Side-chain substitutions in a minibinder against a DUF2262 protein

The target was a DUF2262 domain-containing protein from Planctomycetia, possibly represented here by a single domain.

Target sequence: MSSNLTLTVRGHTVRVLDGHYTSEGKPTSAAEQFAEKIIAKLPTIKKFATQQLLETFNDVWAEDEVDELTPEQFAANLTSPKIVLADELGAASIYFSDSDMFGGHLIDVWINKGKIADASLQG

Starting binder sequence: MKRLTRKQLRSLLREAQEAAKAARAARGENTAPKSVEEILEFLEENDPPKAVRLRAAYRRIKRER

Predicted starting complex, target first:
Amino acid sequence: MSSNLTLTVRGHTVRVLDGHYTSEGKPTSAAEQFAEKIIAKLPTIKKFATQQLLETFNDVWAEDEVDELTPEQFAANLTSPKIVLADELGAASIYFSDSDMFGGHLIDVWINKGKIADASLQG
Amino acid sequence: MKRLTRKQLRSLLREAQEAAKAARAARGENTAPKSVEEILEFLEENDPPKAVRLRAAYRRIKRER
């Protein structure tokens, strides 16, 4: 059963899975610090997702050349980030709405050992 | 022997992407291919003649853009 425990960090909601609780049922200081690091890196996280997915959008989903996006336009469509800290310290998913770029999939950027590891289409 | 247009290529790639997503879902995975290369890899395993045709068309169309 996943926990519904959340943090609000710099205006972002961060969901915290069970491995990040104190004995008092609160998020650990390490979880809060990791969430702050992720939020500070959101522009880099969006850039990575753009690097991974833009070509597919422009080649497969854009109807015509006039519908192709620049990297900046693609990144602007990555909205409403939902941050989920995984049980392992230093691991997290950041989910973005795709703004219908890929038919309504979620875009998942995976952090592992504090580093951006992958971007995937979930859905 | 008719060459694929960009529109036809996109339609076939989207169809293949959905088929790959369905195959992954049957294995319990909740992802879709995120790149043309992953779509073509799925086709290479499932419909090799189509994979050859779409890869050739994709390479040609990328060169022309």

All structures and binding outcomes described here were computed, and none was measured.

Design 1 changed the binder's Val36 to Gln and Arg65 to Lys. Val36, in helix 2, lay in light contact with target Thr56, Asp59 and Val60, while Arg65, at the end of the chain, formed salt bridges with target Asp59 and Glu68. Given these substitutions, the model expected much weaker binding than for the starting binder, which remained the template, the best design so far. No reliable pose was found. A longer, polar side chain may have fitted poorly beside target Val60, but the two changes could not be separated.

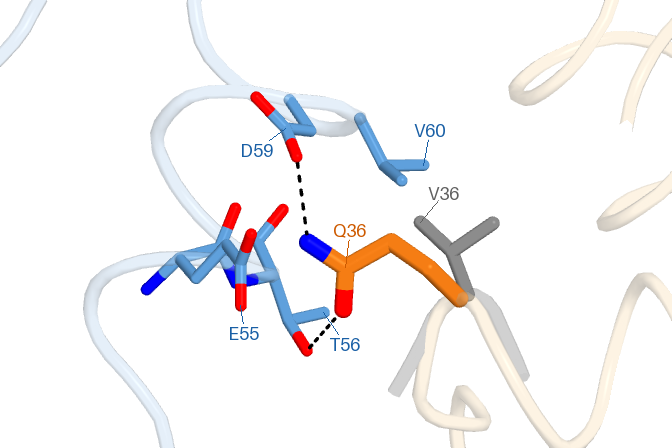
Val36 to Gln near target Thr56, Asp59 and Val60, with the old side chain in gray, the new one in orange and target residues in blue. In every panel, a dashed line is a polar contact in that particular model; a bond that most other predictions lack is treated as absent in the text.

Design 2 changed Arg6 to Trp and Ala32 to Ile. Arg6, in helix 1, made a hydrogen bond to the backbone of target Asn58 and a salt bridge with target Glu68. Ala32, in a loop, shared a backbone hydrogen bond with target Leu121. In predicted binding the pair roughly matched the template, and it was not kept. Trp6 rested against target Asp59, and Ile32 retained the backbone bond while packing against target His105 and Leu121. Binder Lys21 lost its hydrogen bond to that histidine. The added packing may have offset the lost polar contacts.

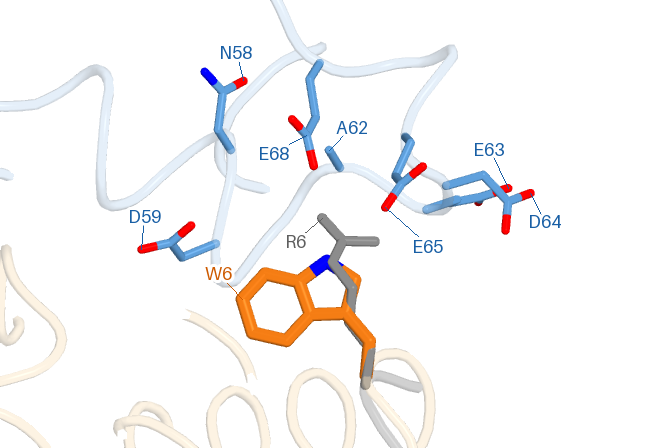
Arg6 to Trp, with target Asn58, Asp59 and Glu68 among the residues shown.

Design 3 changed Val36 to Thr and Arg65 to Ile, replacing the valine beside target Val60 and the arginine paired with target Asp59 and Glu68. The change seemed to hurt predicted binding and was dropped. The complex could not be modelled with confidence. Threonine has nearly the shape of valine but exchanges a methyl for a hydroxyl, and isoleucine cannot form salt bridges, so either could have contributed.

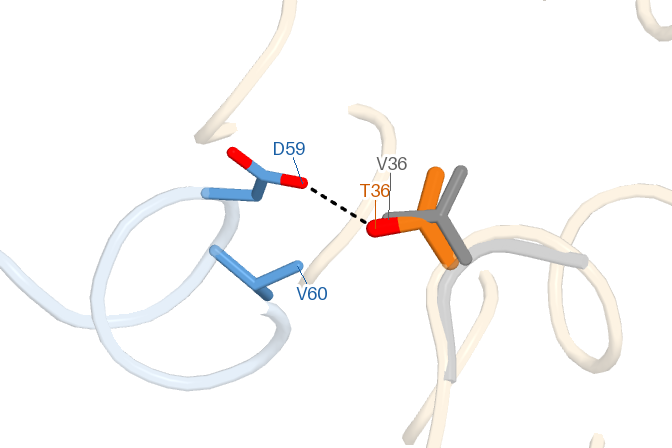
Val36 to Thr beside target Asp59 and Val60.

Design 4 changed only Leu13 to Arg. This helix 1 leucine packed against target Val60. Carrying the arginine, the binder was predicted to bind far worse than the template, which was retained. No dependable pose emerged. Although the target has many acidic residues nearby, the partner of this position is a hydrocarbon side chain, and a long, charged group probably could not replace the nonpolar contact.

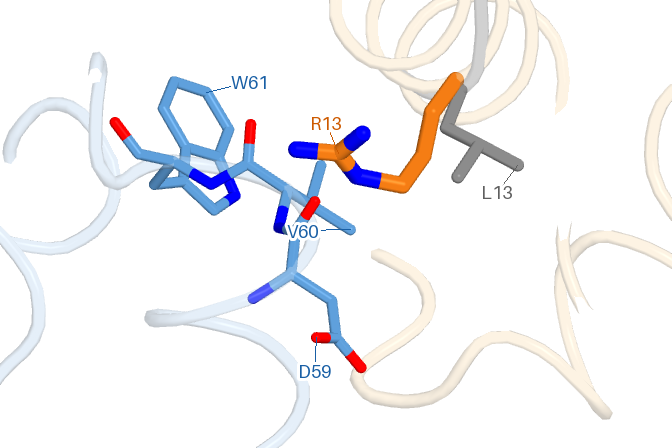
Leu13 to Arg, overlaid on the template's pose, near target Asp59, Val60 and Trp61.

Design 5 changed Tyr58 to Gln and Arg65 to Gln. Tyr58, in helix 3, both packed against and hydrogen-bonded to target Asp59, one of the salt-bridge partners of Arg65. Judged against the template, the pair lowered predicted binding and was discarded. The binder's placement was uncertain. Glutamine can donate hydrogen bonds but has neither a ring nor a charge, so the contacts around target Asp59 may have been weakened from two sides at once.

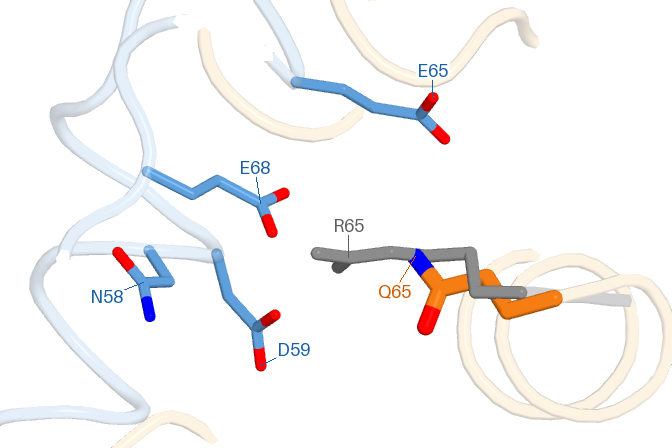
Arg65 to Gln near target Asn58, Asp59, Glu65 and Glu68.

Design 6 changed Gln17 to Asn and Ser35 to Phe. Gln17, in helix 1, lay against target Trp61 and formed a hydrogen bond with it, while the loop residue Ser35 only grazed target Thr56. Given this pair, the model expected greatly diminished binding, and the template stood. There was no trustworthy pose to inspect. Asparagine, one methylene shorter than glutamine, may have fallen short of the tryptophan, or the bulky phenylalanine may have disturbed the loop.

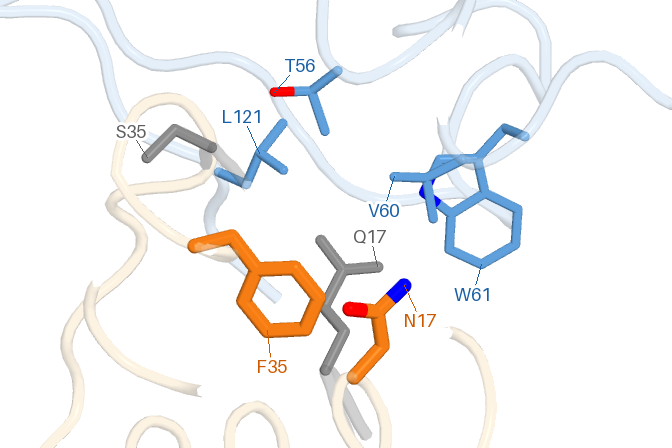
Gln17 to Asn and Ser35 to Phe, overlaid on the template's pose, with target Thr56, Val60, Trp61 and Leu121.

Design 7 changed Pro33 to Leu and Arg65 to Glu. Pro33 made slight contact with target Leu121 from the loop, and Arg65 bridged to target Asp59 and Glu68. This set underperformed the template in predicted binding and was set aside. It gave no convincing pose. Glutamate would bring a negative charge toward an acidic surface, and removing proline could loosen the loop, but neither effect was isolated.

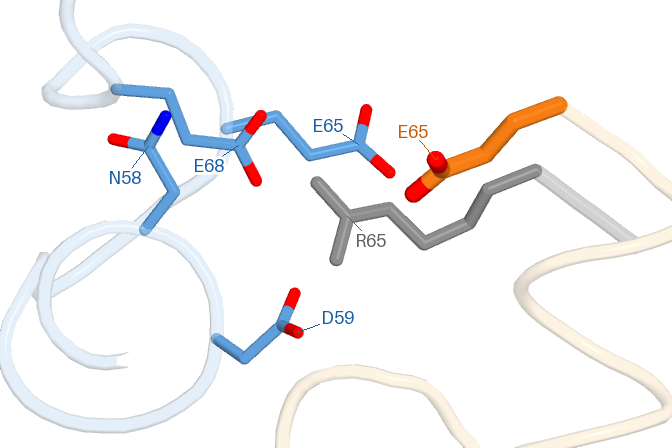
Arg65 to Glu near target Asn58, Asp59, Glu65 and Glu68.

Design 8 changed only Val36 to Ala, trimming the side chain that brushed target Thr56, Asp59 and Val60. The substitution appeared to weaken predicted binding and was not adopted. Again the model could not settle on a pose. Valine therefore seemed to matter more than its light contacts suggested. Together with the Gln and Thr variants, this pointed to a need for nonpolar bulk, perhaps to fill the edge of the interface or to support the binder's own fold.

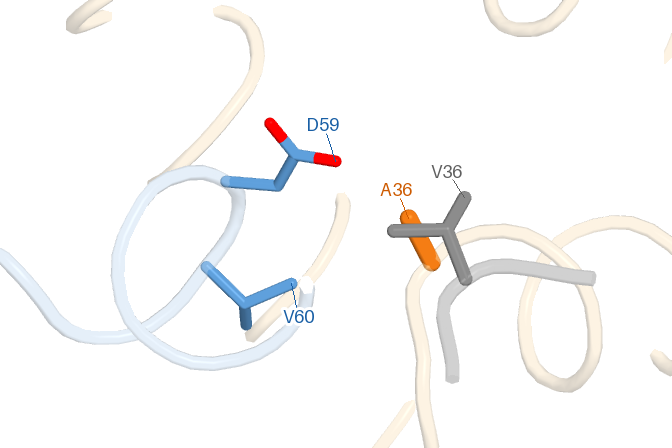
Val36 to Ala beside target Asp59 and Val60.

Design 9 changed Arg6 to Gln and Asn30 to Asp. Arg6 engaged the backbone of target Asn58 and the side chain of target Glu68, and the loop residue Asn30 lay against target Gly123. Carrying both substitutions, the binder was predicted to bind much like the template, which stayed in place. Gln6 only skimmed target Glu65 and Glu68, Asp30 made a backbone hydrogen bond with target Gly123, and binder Arg65 gained a salt bridge with target Glu65. With two different replacements tolerated, Arg6 appeared dispensable, although its loss may have been compensated each time.

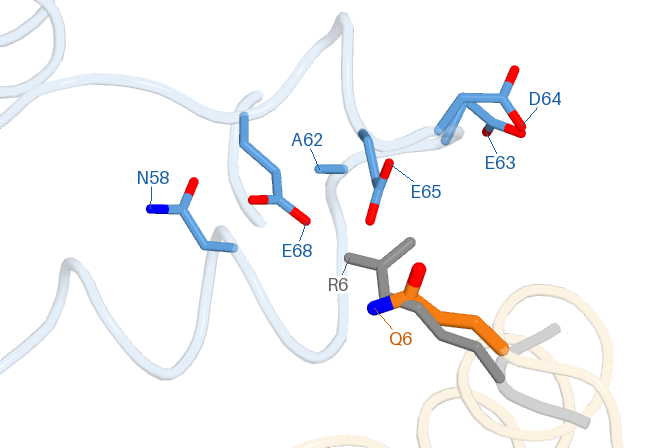
Arg6 to Gln, with target Asn58, Glu65 and Glu68 among the residues shown.

Design 10 changed only Arg10 to Lys. From helix 1, Arg10 packed against target Asp59, Val60, Ala62 and Glu63 and hydrogen-bonded to the backbones of the last two. Judged against the template, lysine improved predicted binding, and this design became the new template. Lys10 still packed against target Asp59 and Val60 but now bonded to the backbones of target Asn58 and Ala62. Binder Arg65 also gained a salt bridge with target Glu65. The compact ammonium group may have fitted among the backbone carbonyls, where a target helix ends, better than the broad guanidinium group.

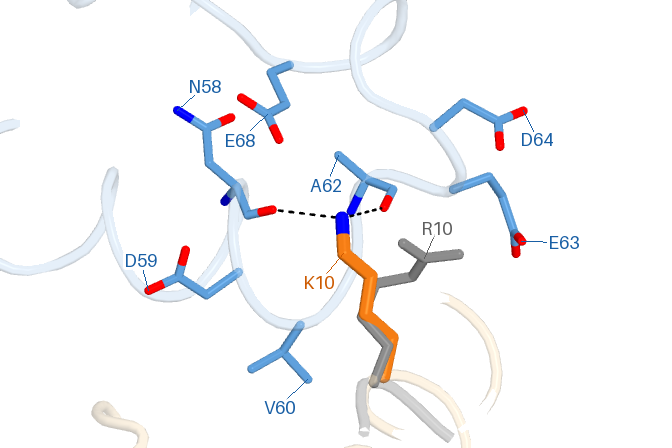
Arg10 to Lys, with target Asn58, Asp59, Val60, Ala62 and Glu63 among the residues shown.

Design 11 changed Lys21 to Ala and Ala32 to Val. In the new template, Lys21 of helix 1 rested on target His105, and Ala32 made its backbone hydrogen bond with target Leu121. Given these substitutions, the model expected stronger binding, and both were carried forward. Ala21 had no steady target contact, Val32 kept the backbone bond and packed against target His105 and Leu121, and binder Glu18 gained a hydrogen bond to the histidine. A β-branched residue suits an extended backbone lying along a target strand, and removing the lysine may have made room. Isoleucine had made the same contacts in design 2 without a net gain, so the packing at position 32 could not be credited alone.

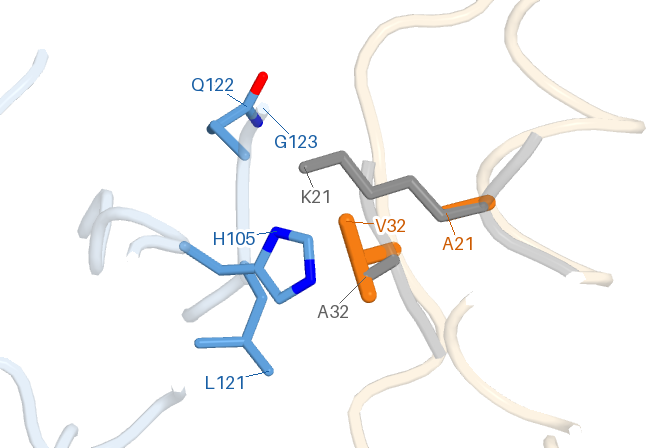
Ala32 to Val and Lys21 to Ala with target His105, Leu121, Gln122 and Gly123.

Design 12 changed Lys34 to Leu and Ser35 to Lys. Whereas Ser35 merely brushed target Thr56, Lys34 reached from the loop to pack against target Leu53 and Leu121, form a salt bridge with target Asp118, and hydrogen-bond to target Gln52 and the backbone of target Ala119. Its own backbone bonded to target Thr56. The pair fell far below the template in predicted binding and was rejected. Leu34 kept only a faint contact with target Thr56, while Lys35 took over the contacts with target Leu53, Asp118 and Ala119.

Despite some new contacts elsewhere, binder Lys10 lost its packing on target Val60, and binder Arg14 and Gln17 lost, respectively, packing and a hydrogen bond with target Trp61. Supplying the lysine from one position further along probably shifted the binder and pulled helix 1 out of place.

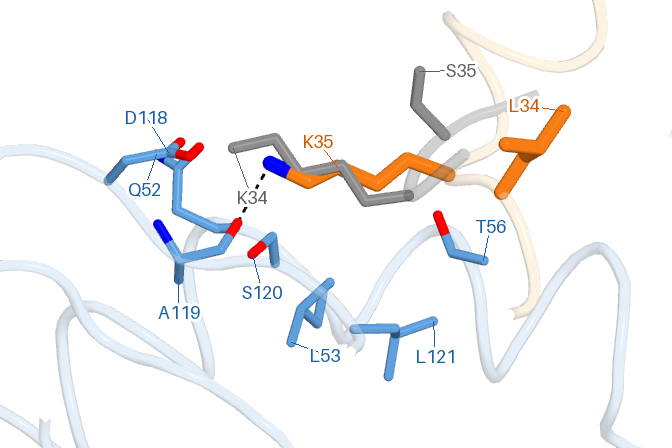
Lys34 to Leu and Ser35 to Lys, with target Gln52, Leu53, Thr56, Asp118, Ala119 and Leu121 among the residues shown.

Design 13 changed Lys7 to Arg and Glu38 to Gln. Lys7, in helix 1, formed a salt bridge with target Asp64, and Glu38, in helix 2, had no persistent target contact. The change seemed to help predicted binding, and the design became the template. Arg7 bridged to both Glu63 and Asp64 of the target, while Gln38 still made no steady contact. A guanidinium group can span neighboring carboxylates, and removing a negative charge could also favor approach to an acidic surface. Either may have contributed.

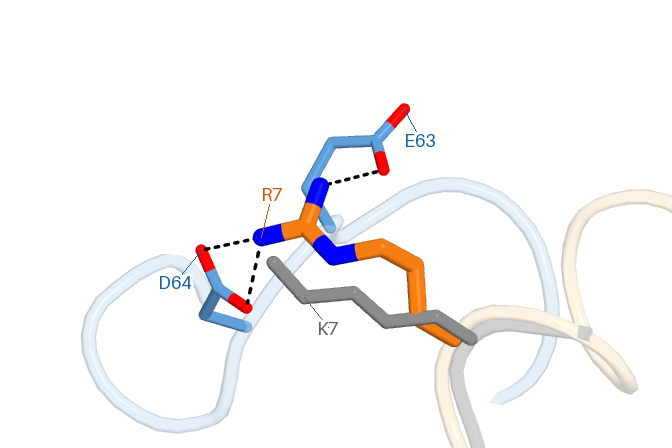
Lys7 to Arg beside target Glu63 and Asp64.

Design 14 changed Gln17 to Met and Arg65 to Gln. Gln17 packed and hydrogen-bonded against target Trp61, and Arg65 by now paired with target Glu65 and Glu68. Carrying these substitutions, the binder was predicted to bind about as well as the template, and they were not retained. Met17 preserved the packing without the hydrogen bond, and Gln65 only grazed target Glu68. Methionine is close to glutamine in length, so fit against the ring may have mattered more than polarity. The terminal salt bridges were also not essential here, a caution against blaming position 65 for the earlier losses.

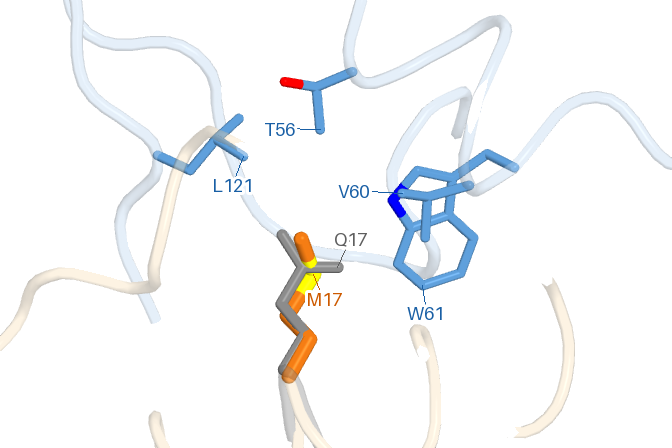
Gln17 to Met with target Thr56, Val60, Trp61 and Leu121.

Design 15 changed Gln17 to Arg and Ile39 to Val. Gln17 was a partner of target Trp61, and Ile39, in helix 2, lightly touched target Val60. Judged against the template, the pair sharply reduced predicted binding and was not kept. No reliable pose was obtained. Arginine may have been too large or too highly charged for a site that accepted glutamine and methionine, or the smaller valine may have left a gap near target Val60.

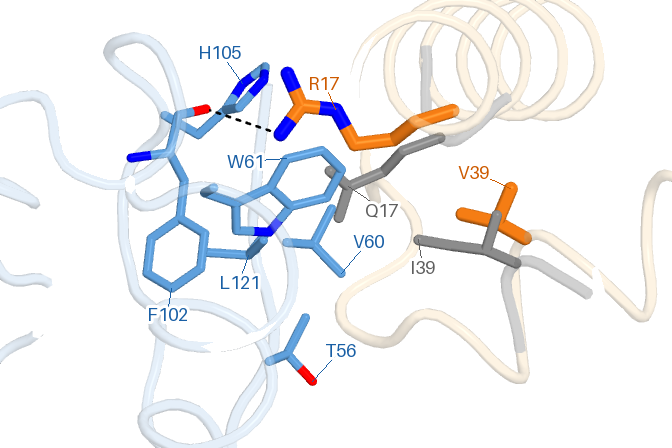
Gln17 to Arg and Ile39 to Val, with target Val60, Trp61, Phe102 and His105 among the residues shown.

Design 16 changed Lys10 to Thr and Lys34 to Met. Lys10 bonded to the backbones of target Asn58 and Ala62, packed against target Asp59 and Val60, and in this template also paired with target Glu68. Lys34 held its network around target Gln52, Asp118 and Ala119. Given both substitutions, the model expected far weaker binding, and the template was unchanged. The pose could not be established. Threonine lacks the reach of lysine, and methionine mimics its chain without the charged tip, so two anchors were probably weakened together.

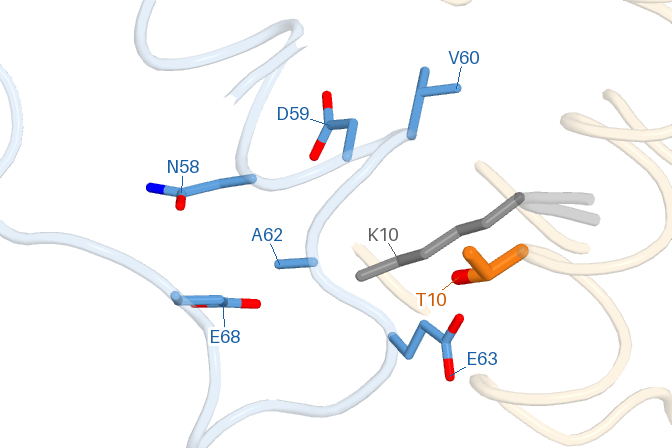
Lys10 to Thr, with target Asn58, Asp59, Val60, Ala62 and Glu68 among the residues shown.

Design 17 changed Lys2 to Pro and Glu29 to Asp, both at loop positions without steady target contact. In predicted binding this set stood about level with the template and was not adopted. Neither new residue engaged the target, which probably explained the lack of effect.

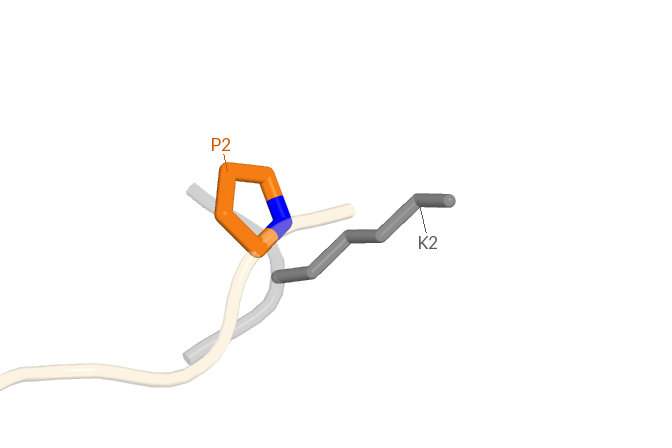
Lys2 to Pro, with no target residue close enough to be shown.

Design 18 changed only Thr31 to Ile. This loop threonine made light contact with target Leu121 and Gln122. The substitution seemed to hurt predicted binding and was discarded. Ile31 brushed the same residues and also target Ser120, so the contacts did not explain the decline.

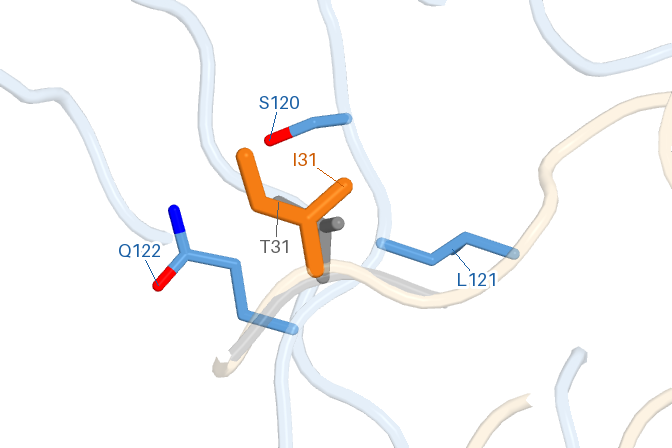
Thr31 to Ile beside target Ser120, Leu121 and Gln122.

The best binder overall was design 13, which accumulated Lys7 to Arg, Arg10 to Lys, Lys21 to Ala, Ala32 to Val and Glu38 to Gln. It was predicted to bind far better than the starting binder, with a confidently modelled interface.

Final binder sequence: MKRLTRRQLKSLLREAQEAAAAARAARGENTVPKSVEQILEFLEENDPPKAVRLRAAYRRIKRER

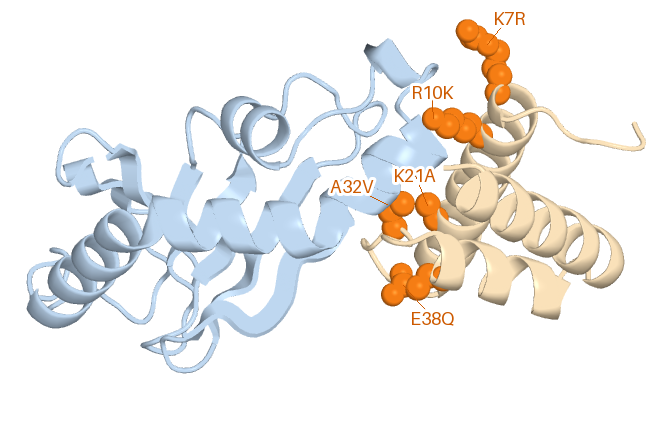
The final complex, with the target in pale blue, the binder in pale orange and the side chains that differ from the start as orange spheres.

The predictions favored a binder whose first helix covered target Val60 and Trp61, using nonpolar Leu13, the long side chain of Arg14, and glutamine or possibly methionine at position 17. Around that patch they favored positive residues, with Lys10 reaching the target backbone and Arg7 spanning target Glu63 and Asp64. Binder Tyr58 and Lys62 met target Asp59, the lysine also pairing with target Glu55, although neither was tested alone. Arg6 and Arg65 appeared more replaceable.

In the binder's loop, the predictions favored lysine at exactly position 34, with its chain against target Leu53 and Leu121 and its charge at target Asp118. The best design also paired the backbone of Asn30 and Val32 with the end of the target chain, and placed Val32 and Glu18 against target His105, with a small residue at position 21. The changes to avoid, by these predictions, were a charge at position 13, a smaller or more polar residue at 36, isoleucine at 31, and removal or displacement of Lys34.